Interviewer: This site sets greasy phenylalanines and a methionine beside glutamine, histidine and acidic residues. How can one antibody Fv satisfy both? The target is a SnoaL-like domain-containing protein from Actinomycetes, possibly one domain of it.
Target sequence: MTEIAERLDAYVRFWNTGTEHEQRACAEAAFTDGVEYRAQIGVLGGTQALIDFRNQFAAHMGPVALRLREQPQIHHGRARLRWEILTGDGAETSFATGTDVLHLEEDGRISSVTVFLDRAPEGFDPAAHD
Starting antibody, VH and VL: VH: QVQLQESGAELVRPGASVKLSCKASGYTFTILGLNWVKQRPGQGLEWIGNIYTFDGRTNYNQKFKDKATLTVDKSSNTAYIQLSSPTSEDSAVYYCTRFFLEENYWGQGTTLTVSA VL: DIQLTQSPALMSASPGEKVTMTCSASSSVQSLYWYQQKPRSSPKPWIYLGSNLASGVPARFSGSGSGTSYSLTISSMEAEDAATYYCQQVYNGILTFGGGTKLELK

Computed backbone of the complex, before any changes:
Amino acid sequence: MTEIAERLDAYVRFWNTGTEHEQRACAEAAFTDGVEYRAQIGVLGGTQALIDFRNQFAAHMGPVALRLREQPQIHHGRARLRWEILTGDGAETSFATGTDVLHLEEDGRISSVTVFLDRAPEGFDPAAHD
Amino acid sequence: QVQLQESGAELVRPGASVKLSCKASGYTFTILGLNWVKQRPGQGLEWIGNIYTFDGRTNYNQKFKDKATLTVDKSSNTAYIQLSSPTSEDSAVYYCTRFFLEENYWGQGTTLTVSA
Amino acid sequence: DIQLTQSPALMSASPGEKVTMTCSASSSVQSLYWYQQKPRSSPKPWIYLGSNLASGVPARFSGSGSGTSYSLTISSMEAEDAATYYCQQVYNGILTFGGGTKLELK
């Protein structure tokens, strides 16, 4: 498969793996060292911040899974991923759906992730953002 | 401004059920779990349990499993803890708290006194 | 459940002294937090993820450690640092608190 497809696969696996070793391997495969992650909840910089974010989300929620809702669209150094986050036993409860816009470098590594919620989690208060 | 606003102090007789509330405002990630914590006078912090706003799922400290019932009203972003059959051992300050990375918020605490 | 043991339970320090207290976990943890609590007040967030200072925490505080052994250090004691400090972890939605270290000014 192409290098971009391998990078996007590592991106999805980064969210789904539980071991520290695999998380680091996925992050190194998917992201540039200076990756920026922009979501309504805030901006994270660097791969360690993303690893911390992913692990704290799991520590609070228990088992979580991210799945793509459709094939990625890729063009001109950008990728669009539409996803769903599932929680609970058997990953059966839909927490949220959203769309990520990825900036891809010449080697396919992700340098920027911009996150938009398509269906926010219940109880989410968008008015609390700046 | 993020705030967790707890209900006011309560004085109850033994056996009279009591329900305390925690209203969350100004926080976009409250759904990651709202926790209840007990602190008796001069003692440490004990986690009672949590509840996830988005689906109402709960986790309980086994010690409190038969004492506390956690619920949430999604429309008002308010969480509740109900204490069954209160005794003097339940006299304490009850905090609600939520946290995720650098975001970490505590209510002001609700003092519950169970009269002998 | 992961147990957290804080040592010492009680300690004193004079202004200017270096203070170190510990939090030991029965199993490895990734999500260790520290709180400062003064009498008649709610706990205040102090350190998150082992070493990151919460907003407003003086630079004289630091956190270190990983796995099962964590510490909170004050490089130079000040009167306002007298308080009780609690460590806390979260795993799979379950929280555990340490028993606390009471730090008194001497």
């Amino acid at each position: 498969m192409t290098e971009i497809a391998e990078r996007l696969d590592a991106y999805v696996r980064f969210w789904n793996t539980g071991t520290e070793h695999e998380q680091r391997a996925c992050a190194e495969a998917a992201f540039t060292d200076g990756v920026e992650y922009r979501a309504q909840i805030g901006v994270l910089g660097g791969t360690q911040a993303l690893i911390d974010f992913r692990n704290q989300f799991a520590a609070h929620m228990g088992p979580v899974a991210l799945r793509l809702r459709e094939q990625p669209q890729i063009h001109h150094g950008r990728a669009r991923l539409r996803w769903e986050i599932l929680t609970g036993d058997g990953a059966e409860t839909s927490f949220a759906t959203g769309t990520d816009v990825l900036h891809l470098e010449e080697d396919g590594r992700i340098s920027s992730v911009t996150v938009f919620l398509d269906r926010a989690p219940e109880g989410f208060d968008p008015a609390a953002h700046d | 401004q993020v705030q967790l606003q707890e209900s006011g102090a309560e004085l109850v007789r033994p056996g009279a059920s009591v329900k305390l509330s925690c209203k969350a405002s100004g926080y976009t990630f409250t759904i990651l779990g709202l926790n209840w914590v007990k602190q008796r006078p001069g003692q440490g912090l004990e986690w009672i349990g949590n509840i996830y706003t988005f689906d109402g799922r709960t986790n309980y400290n086994q010690k409190f499993k038969d004492k506390a019932t956690l619920t949430v009203d999604k429309s008002s972003n308010t969480a509740y803890i109900q204490l069954s059959s209160p005794t003097s051992e339940d006299s304490a300050v009850y905090y609600c708290t939520r946290f995720f990375l650098e975001e970490n918020y505590w209510g002001q605490g609700t003092t519950l006194t169970v009269s002998a | 459940d992961i147990q957290l043991t804080q040592s010492p339970a009680l300690m004193s320090a004079s202004p200017g002294e270096k203070v170190t207290m510990t939090c030991s976990a029965s199993s490895s943890v990734q999500s260790l937090y520290w709180y400062q609590q003064k009498p008649r007040s709610s706990p205040k967030p102090w350190i998150y993820l082992g070493s990151n200072l919460a907003s407003g925490v003086p630079a004289r505080f630091s956190g270190s450690g990983s796995g099962t052994s964590y510490s909170l250090t004050i490089s130079s004691m000040e009167a306002e640092d007298a308080a009780t400090y609690y460590c806390q972890q979260v795993y799979n939605g379950i929280l555990t608190f340490g028993g606390g270290t009471k730090l008194e000014l001497k």

Designer: By dividing the work. In the starting design, H:Phe100 sits among the target's Phe53, Gln56, Phe57 and His60, while L:Ser31 and L:Tyr33 hydrogen-bond to target Gln56. H:Lys74 forms a salt bridge with target Glu122. Numbering runs sequentially along each chain. Structures and binding changes alike are a computer model's predictions; nobody has observed them.

Interviewer: What happens with tyrosine in place of H:Ile31 and phenylalanine in place of L:Gly93?

Designer: This variant is far less likely to bind, by the model, so the working design stays. H:Ile31 lightly meets target Met61, Phe95 and Phe124, and L:Gly93 pairs backbone to backbone with target Ala59. With the changes, the model can't place the antibody reliably. Both new side chains are bigger, so crowding is a possible cause, but the two aren't tested apart.

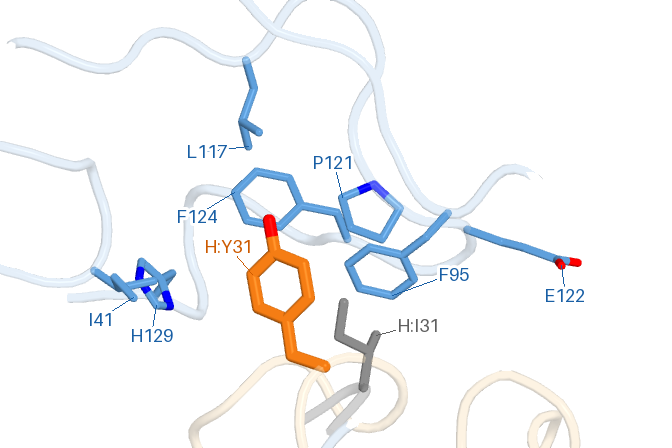
Tyrosine in place of H:Ile31, old side chain gray and new one orange, near target residues Phe95, Glu122 and Phe124 in blue. Here and below, any dashes link polar atoms that lie close in one sampled model; the text follows the consensus of the predictions, so the two can differ.

Interviewer: And valine in place of H:Ile31, with aspartate in place of L:Gln30?

Designer: Together they are predicted to be helpful, and both carry forward. H:Val31 rests against target Gly123, and the backbone of L:Asp30 hydrogen-bonds to target Gln56, where L:Gln30 has only glancing contacts. Valine is smaller than isoleucine yet still greasy, which may suit this spot. Neither change is credited alone.

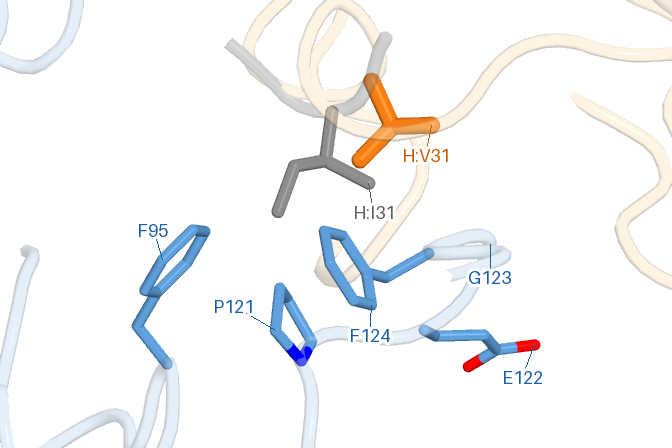
Valine in place of H:Ile31, near target residues Phe95, Pro121, Gly123 and Phe124.

Interviewer: Next, tyrosine in place of H:Phe99 and aspartate in place of H:Glu103?

Designer: The variant scores far below the working design, which is kept. H:Phe99 lies against target His60 and bonds to it through its backbone; H:Glu103 has no lasting contact. The variant's own placement is too uncertain to read. Tyrosine's added polar hydroxyl may be unwelcome at 99, though the aspartate could contribute.

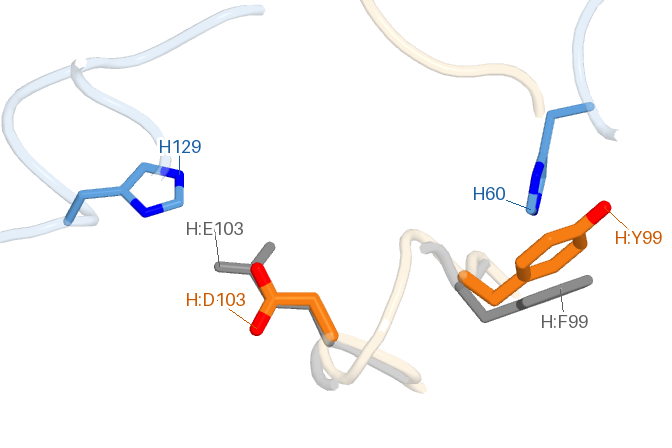
Tyrosine in place of H:Phe99 and aspartate in place of H:Glu103, laid onto the earlier design's pose near target His60 and His129.

Interviewer: How about histidine in place of H:Asp55 and tryptophan in place of L:Tyr33?

Designer: Predicted affinity is much lower, and neither change is kept. H:Asp55 only grazes target Thr93, but L:Tyr33 hydrogen-bonds to target Gln56. Tryptophan is larger and lacks tyrosine's hydroxyl, a plausible reason for the loss. Again, no trustworthy placement emerges.

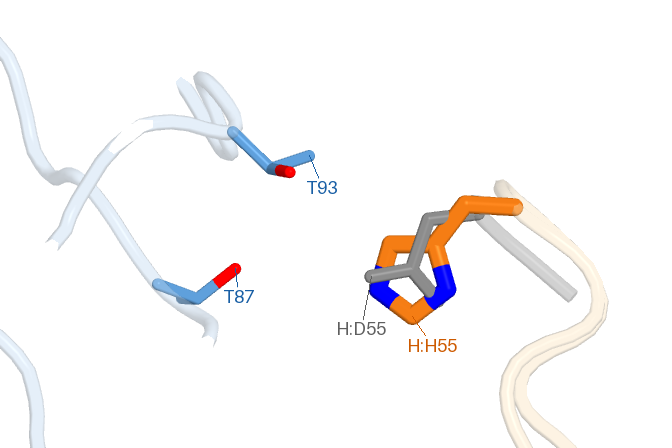
Histidine in place of H:Asp55, laid onto the earlier design's pose near target Thr87 and Thr93.

Interviewer: Then histidine in place of H:Gly26, tyrosine in place of H:Thr53 and asparagine in place of H:Asp55?

Designer: This variant scores above the working design and replaces it, all three changes included. The contacts don't explain why. H:His26 and H:Tyr53 lose faint touches on target Ala128 and Glu122, while H:Asn55 still grazes target Thr93. Elsewhere, H:Leu32 gains contact with target His60 and H:Phe54 with target Thr93, but H:Thr28 stops leaning on target His129.

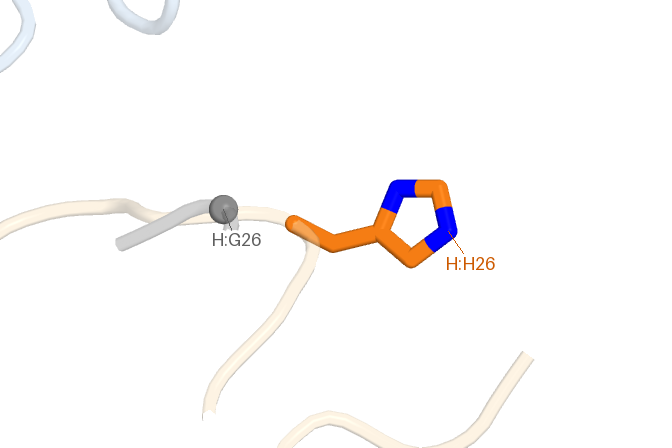
Histidine in place of H:Gly26, with no target residue close enough to be drawn.

Interviewer: What about proline in place of H:Val31, leucine in place of H:Phe99 and arginine in place of L:Val90?

Designer: The trio is predicted to destabilize the complex severely, so the working design stands. There, H:Val31 nestles against target Phe95, Pro121 and Phe124, H:Phe99 covers target His60, and L:Val90 touches target Ala59 and His60. Arginine puts a charge where a greasy side chain sat, one likely problem among three changes.

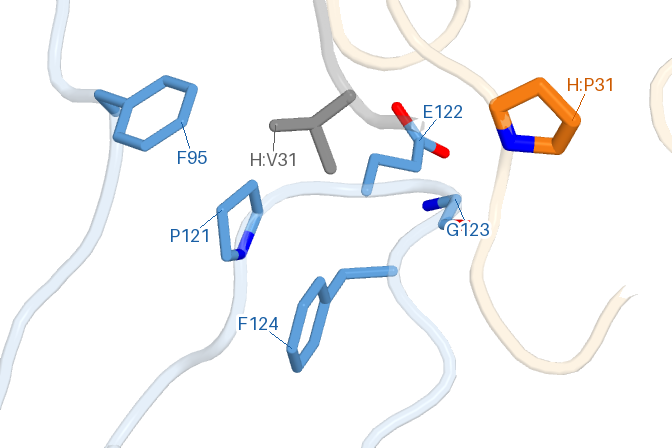
Proline in place of H:Val31, laid onto the earlier design's pose near target Phe95, Pro121, Gly123 and Phe124.

Interviewer: And methionine in place of H:Thr28, phenylalanine in place of H:Tyr52 and lysine in place of L:Ser31?

Designer: Strongly harmful, by prediction; nothing carries forward. H:Tyr52 lies against target His60 and Met61, and its side chain bonds to the backbone of His60. Phenylalanine keeps the ring but can't make that bond, which may matter. H:Thr28 has a backbone bond to target His129, and L:Ser31 lightly meets target Gln56, so the other changes may share the blame.

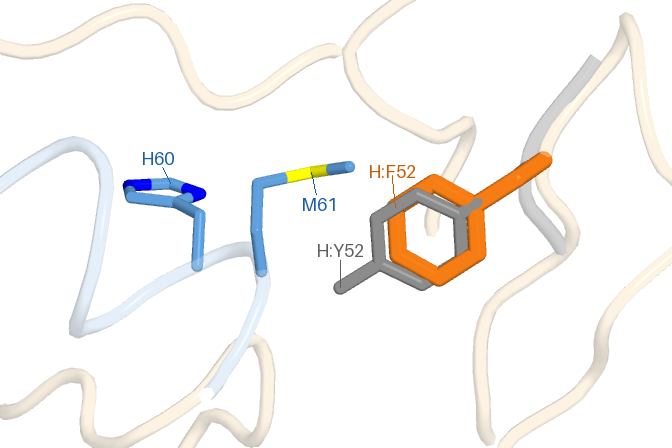
Phenylalanine in place of H:Tyr52, laid onto the earlier design's pose near target His60 and Met61.

Interviewer: Tyrosine in place of H:Phe100, with lysine in place of L:Tyr33?

Designer: The model rates this variant much less likely to bind, and the working design remains. H:Phe100 fills a greasy setting of target Phe53, Gln56, Phe57 and His60, where an extra hydroxyl may fit poorly. Lysine also removes the tyrosine that bonds to target Gln56. The pair can't be separated.

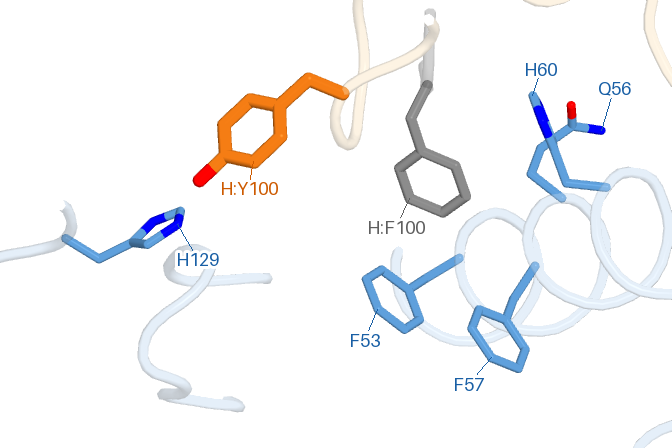
Tyrosine in place of H:Phe100, laid onto the earlier design's pose near target Phe53, Gln56, Phe57 and His60.

Interviewer: Now leucine in place of H:Phe29 and arginine in place of L:Asp30?

Designer: Harmless, by prediction: affinity is about the same, and the working design is retained. L:Arg30 bonds to target Gln23 and the backbone of Gly18, and lies along target Glu20. Its own backbone bonds to target Gln56. Meanwhile, H:Leu29 loses contact with target Ile41, H:Phe54 with Thr93 and H:Lys74 with Glu122. Gains and losses may offset each other.

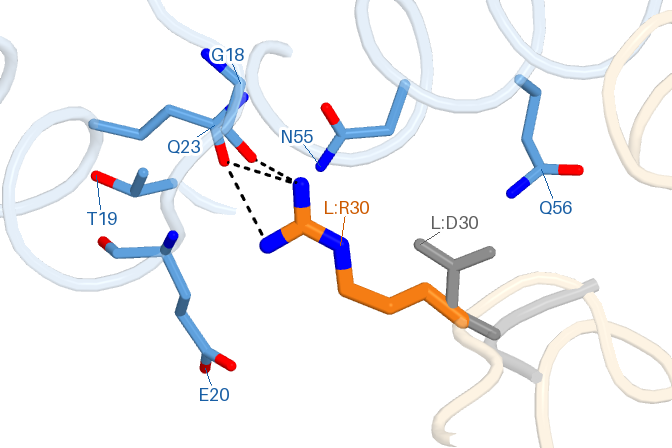
Arginine in place of L:Asp30, near target residues Gly18, Glu20, Gln23 and Gln56.

Interviewer: Phenylalanine in place of H:Tyr52, valine in place of H:Leu101 and phenylalanine in place of L:Ser31?

Designer: Predicted affinity falls sharply, and all three are dropped. As before, the phenylalanine at H:52 lacks the hydroxyl that tyrosine uses to reach the backbone of target His60. H:Leu101 fits against target Phe53 and Gln56, and L:Ser31 lightly touches Gln56. Any of the three could be responsible.

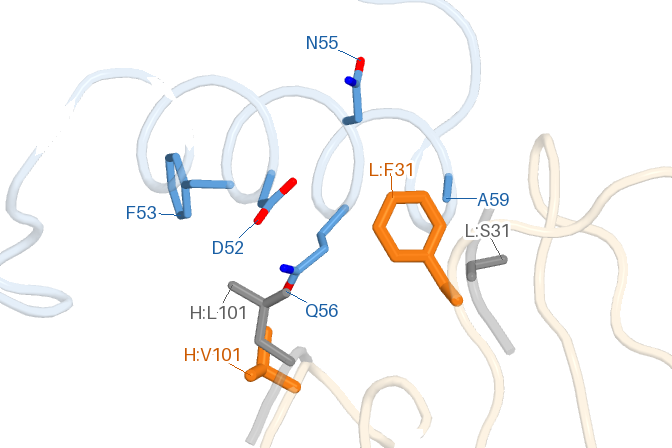
Phenylalanine in place of L:Ser31 and valine in place of H:Leu101, near target residues Asp52, Phe53, Gln56 and Ala59.

Interviewer: Glycine in place of H:Phe99, histidine in place of H:Phe100 and tyrosine in place of L:Asn92?

Designer: This is far less likely to bind, by the model, and the working design is unchanged. Two phenylalanines that cover target His60 disappear, one of which also meets target Phe53, Gln56 and Phe57. Losing that greasy surface is a likely cause. L:Asn92, which pairs with target Ala59 through its backbone, changes too, so its part is unclear.

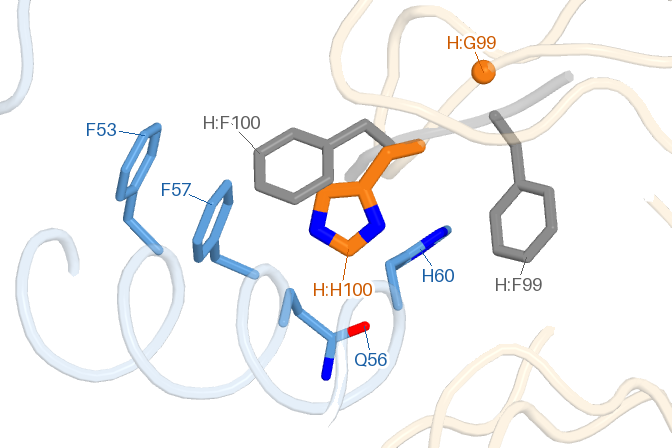
Histidine in place of H:Phe100 and glycine in place of H:Phe99, laid onto the earlier design's pose near target Phe53, Gln56, Phe57 and His60.

Interviewer: Glycine in place of L:Leu49, isoleucine in place of L:Tyr91 and arginine in place of L:Gly93?

Designer: The variant scores far below the working design, which survives. L:Arg93 looks attractive: it keeps the backbone pairing with target Ala59, covers target Met61 and forms a salt bridge with target Asp89. But L:Gly49 no longer touches target Asp52 and Gln56, and the side chain of H:Arg57 loses its bond to the backbone of target Met61. Those losses may outweigh the new bridge. L:Ile91 grazes Ala59, as tyrosine does.

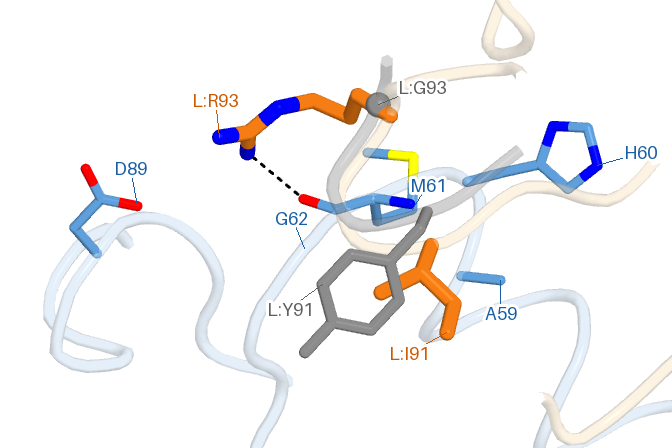
Arginine in place of L:Gly93 and isoleucine in place of L:Tyr91, near target residues Ala59, Met61 and Asp89.

Interviewer: Leucine in place of H:Tyr52 and tyrosine in place of H:Leu101?

Designer: Predicted to be very harmful, so neither is kept. H:Leu52 only skims target Met61, and, having no hydroxyl, can't replace tyrosine's bond to the backbone of His60. H:Tyr101 keeps its contacts with target Phe53 and Gln56 and adds a bond to Phe53's backbone, evidently without rescuing the pair.

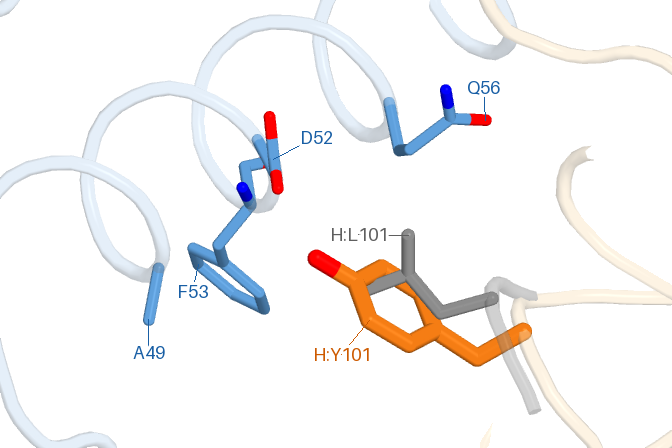
Tyrosine in place of H:Leu101, near target residues Asp52, Phe53 and Gln56.

Interviewer: Proline in place of H:Gly33 and glycine in place of H:Phe54?

Designer: The pair is predicted to stabilize the complex, and both changes join the working design. The contacts don't show why. H:Gly54 gives up phenylalanine's contacts with target Met61, Thr93 and Phe95, and H:Pro33 only skims target His60. The backbone of H:Phe99 does regain its bond to His60.

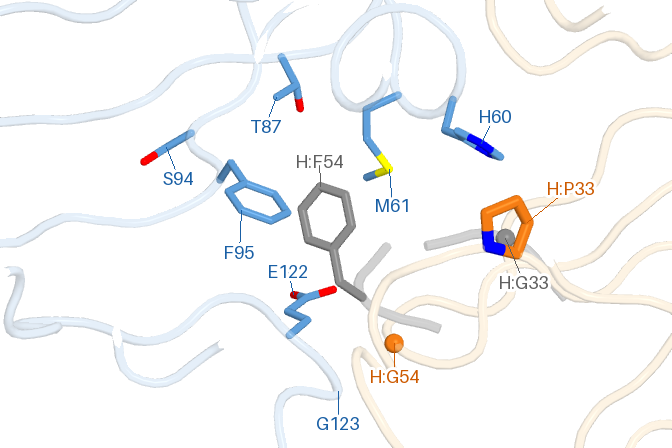
Glycine in place of H:Phe54 and proline in place of H:Gly33, near target residues His60, Met61, Phe95 and Glu122.

Interviewer: Which design is best overall?

Designer: This last one, predicted to bind far better than the start.
Final antibody, VH and VL: VH: QVQLQESGAELVRPGASVKLSCKASHYTFTVLPLNWVKQRPGQGLEWIGNIYYGNGRTNYNQKFKDKATLTVDKSSNTAYIQLSSPTSEDSAVYYCTRFFLEENYWGQGTTLTVSA VL: DIQLTQSPALMSASPGEKVTMTCSASSSVDSLYWYQQKPRSSPKPWIYLGSNLASGVPARFSGSGSGTSYSLTISSMEAEDAATYYCQQVYNGILTFGGGTKLELK

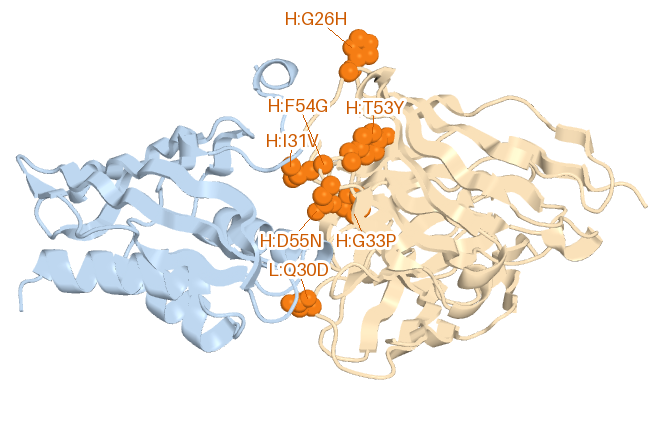
The whole final complex, target pale blue and binder pale orange, with side chains that differ from the start as orange spheres.

Interviewer: So what does this target want from a binder?

Designer: The predictions favor greasy side chains at the center: phenylalanine at H:99 and H:100, leucine at H:101 and L:49, and valine at L:90. They favor tyrosine at H:52, where phenylalanine and leucine both fail in company, and at L:33, facing target Gln56. Small L:Ser31 also serves Gln56. L:Asn92 and L:Gly93 are best left to pair with target Ala59 through their backbones. At H:31, valine looks suitable, while tyrosine and proline appear only in failing variants. L:30 seems more tolerant, and H:54 doesn't need its phenylalanine once H:33 is proline. Avoid placing charge at L:90, trimming the central greasy residues, or trusting a new bond or salt bridge to repay lost contacts. Most changes are tested together, so these are leanings, not proofs for single residues.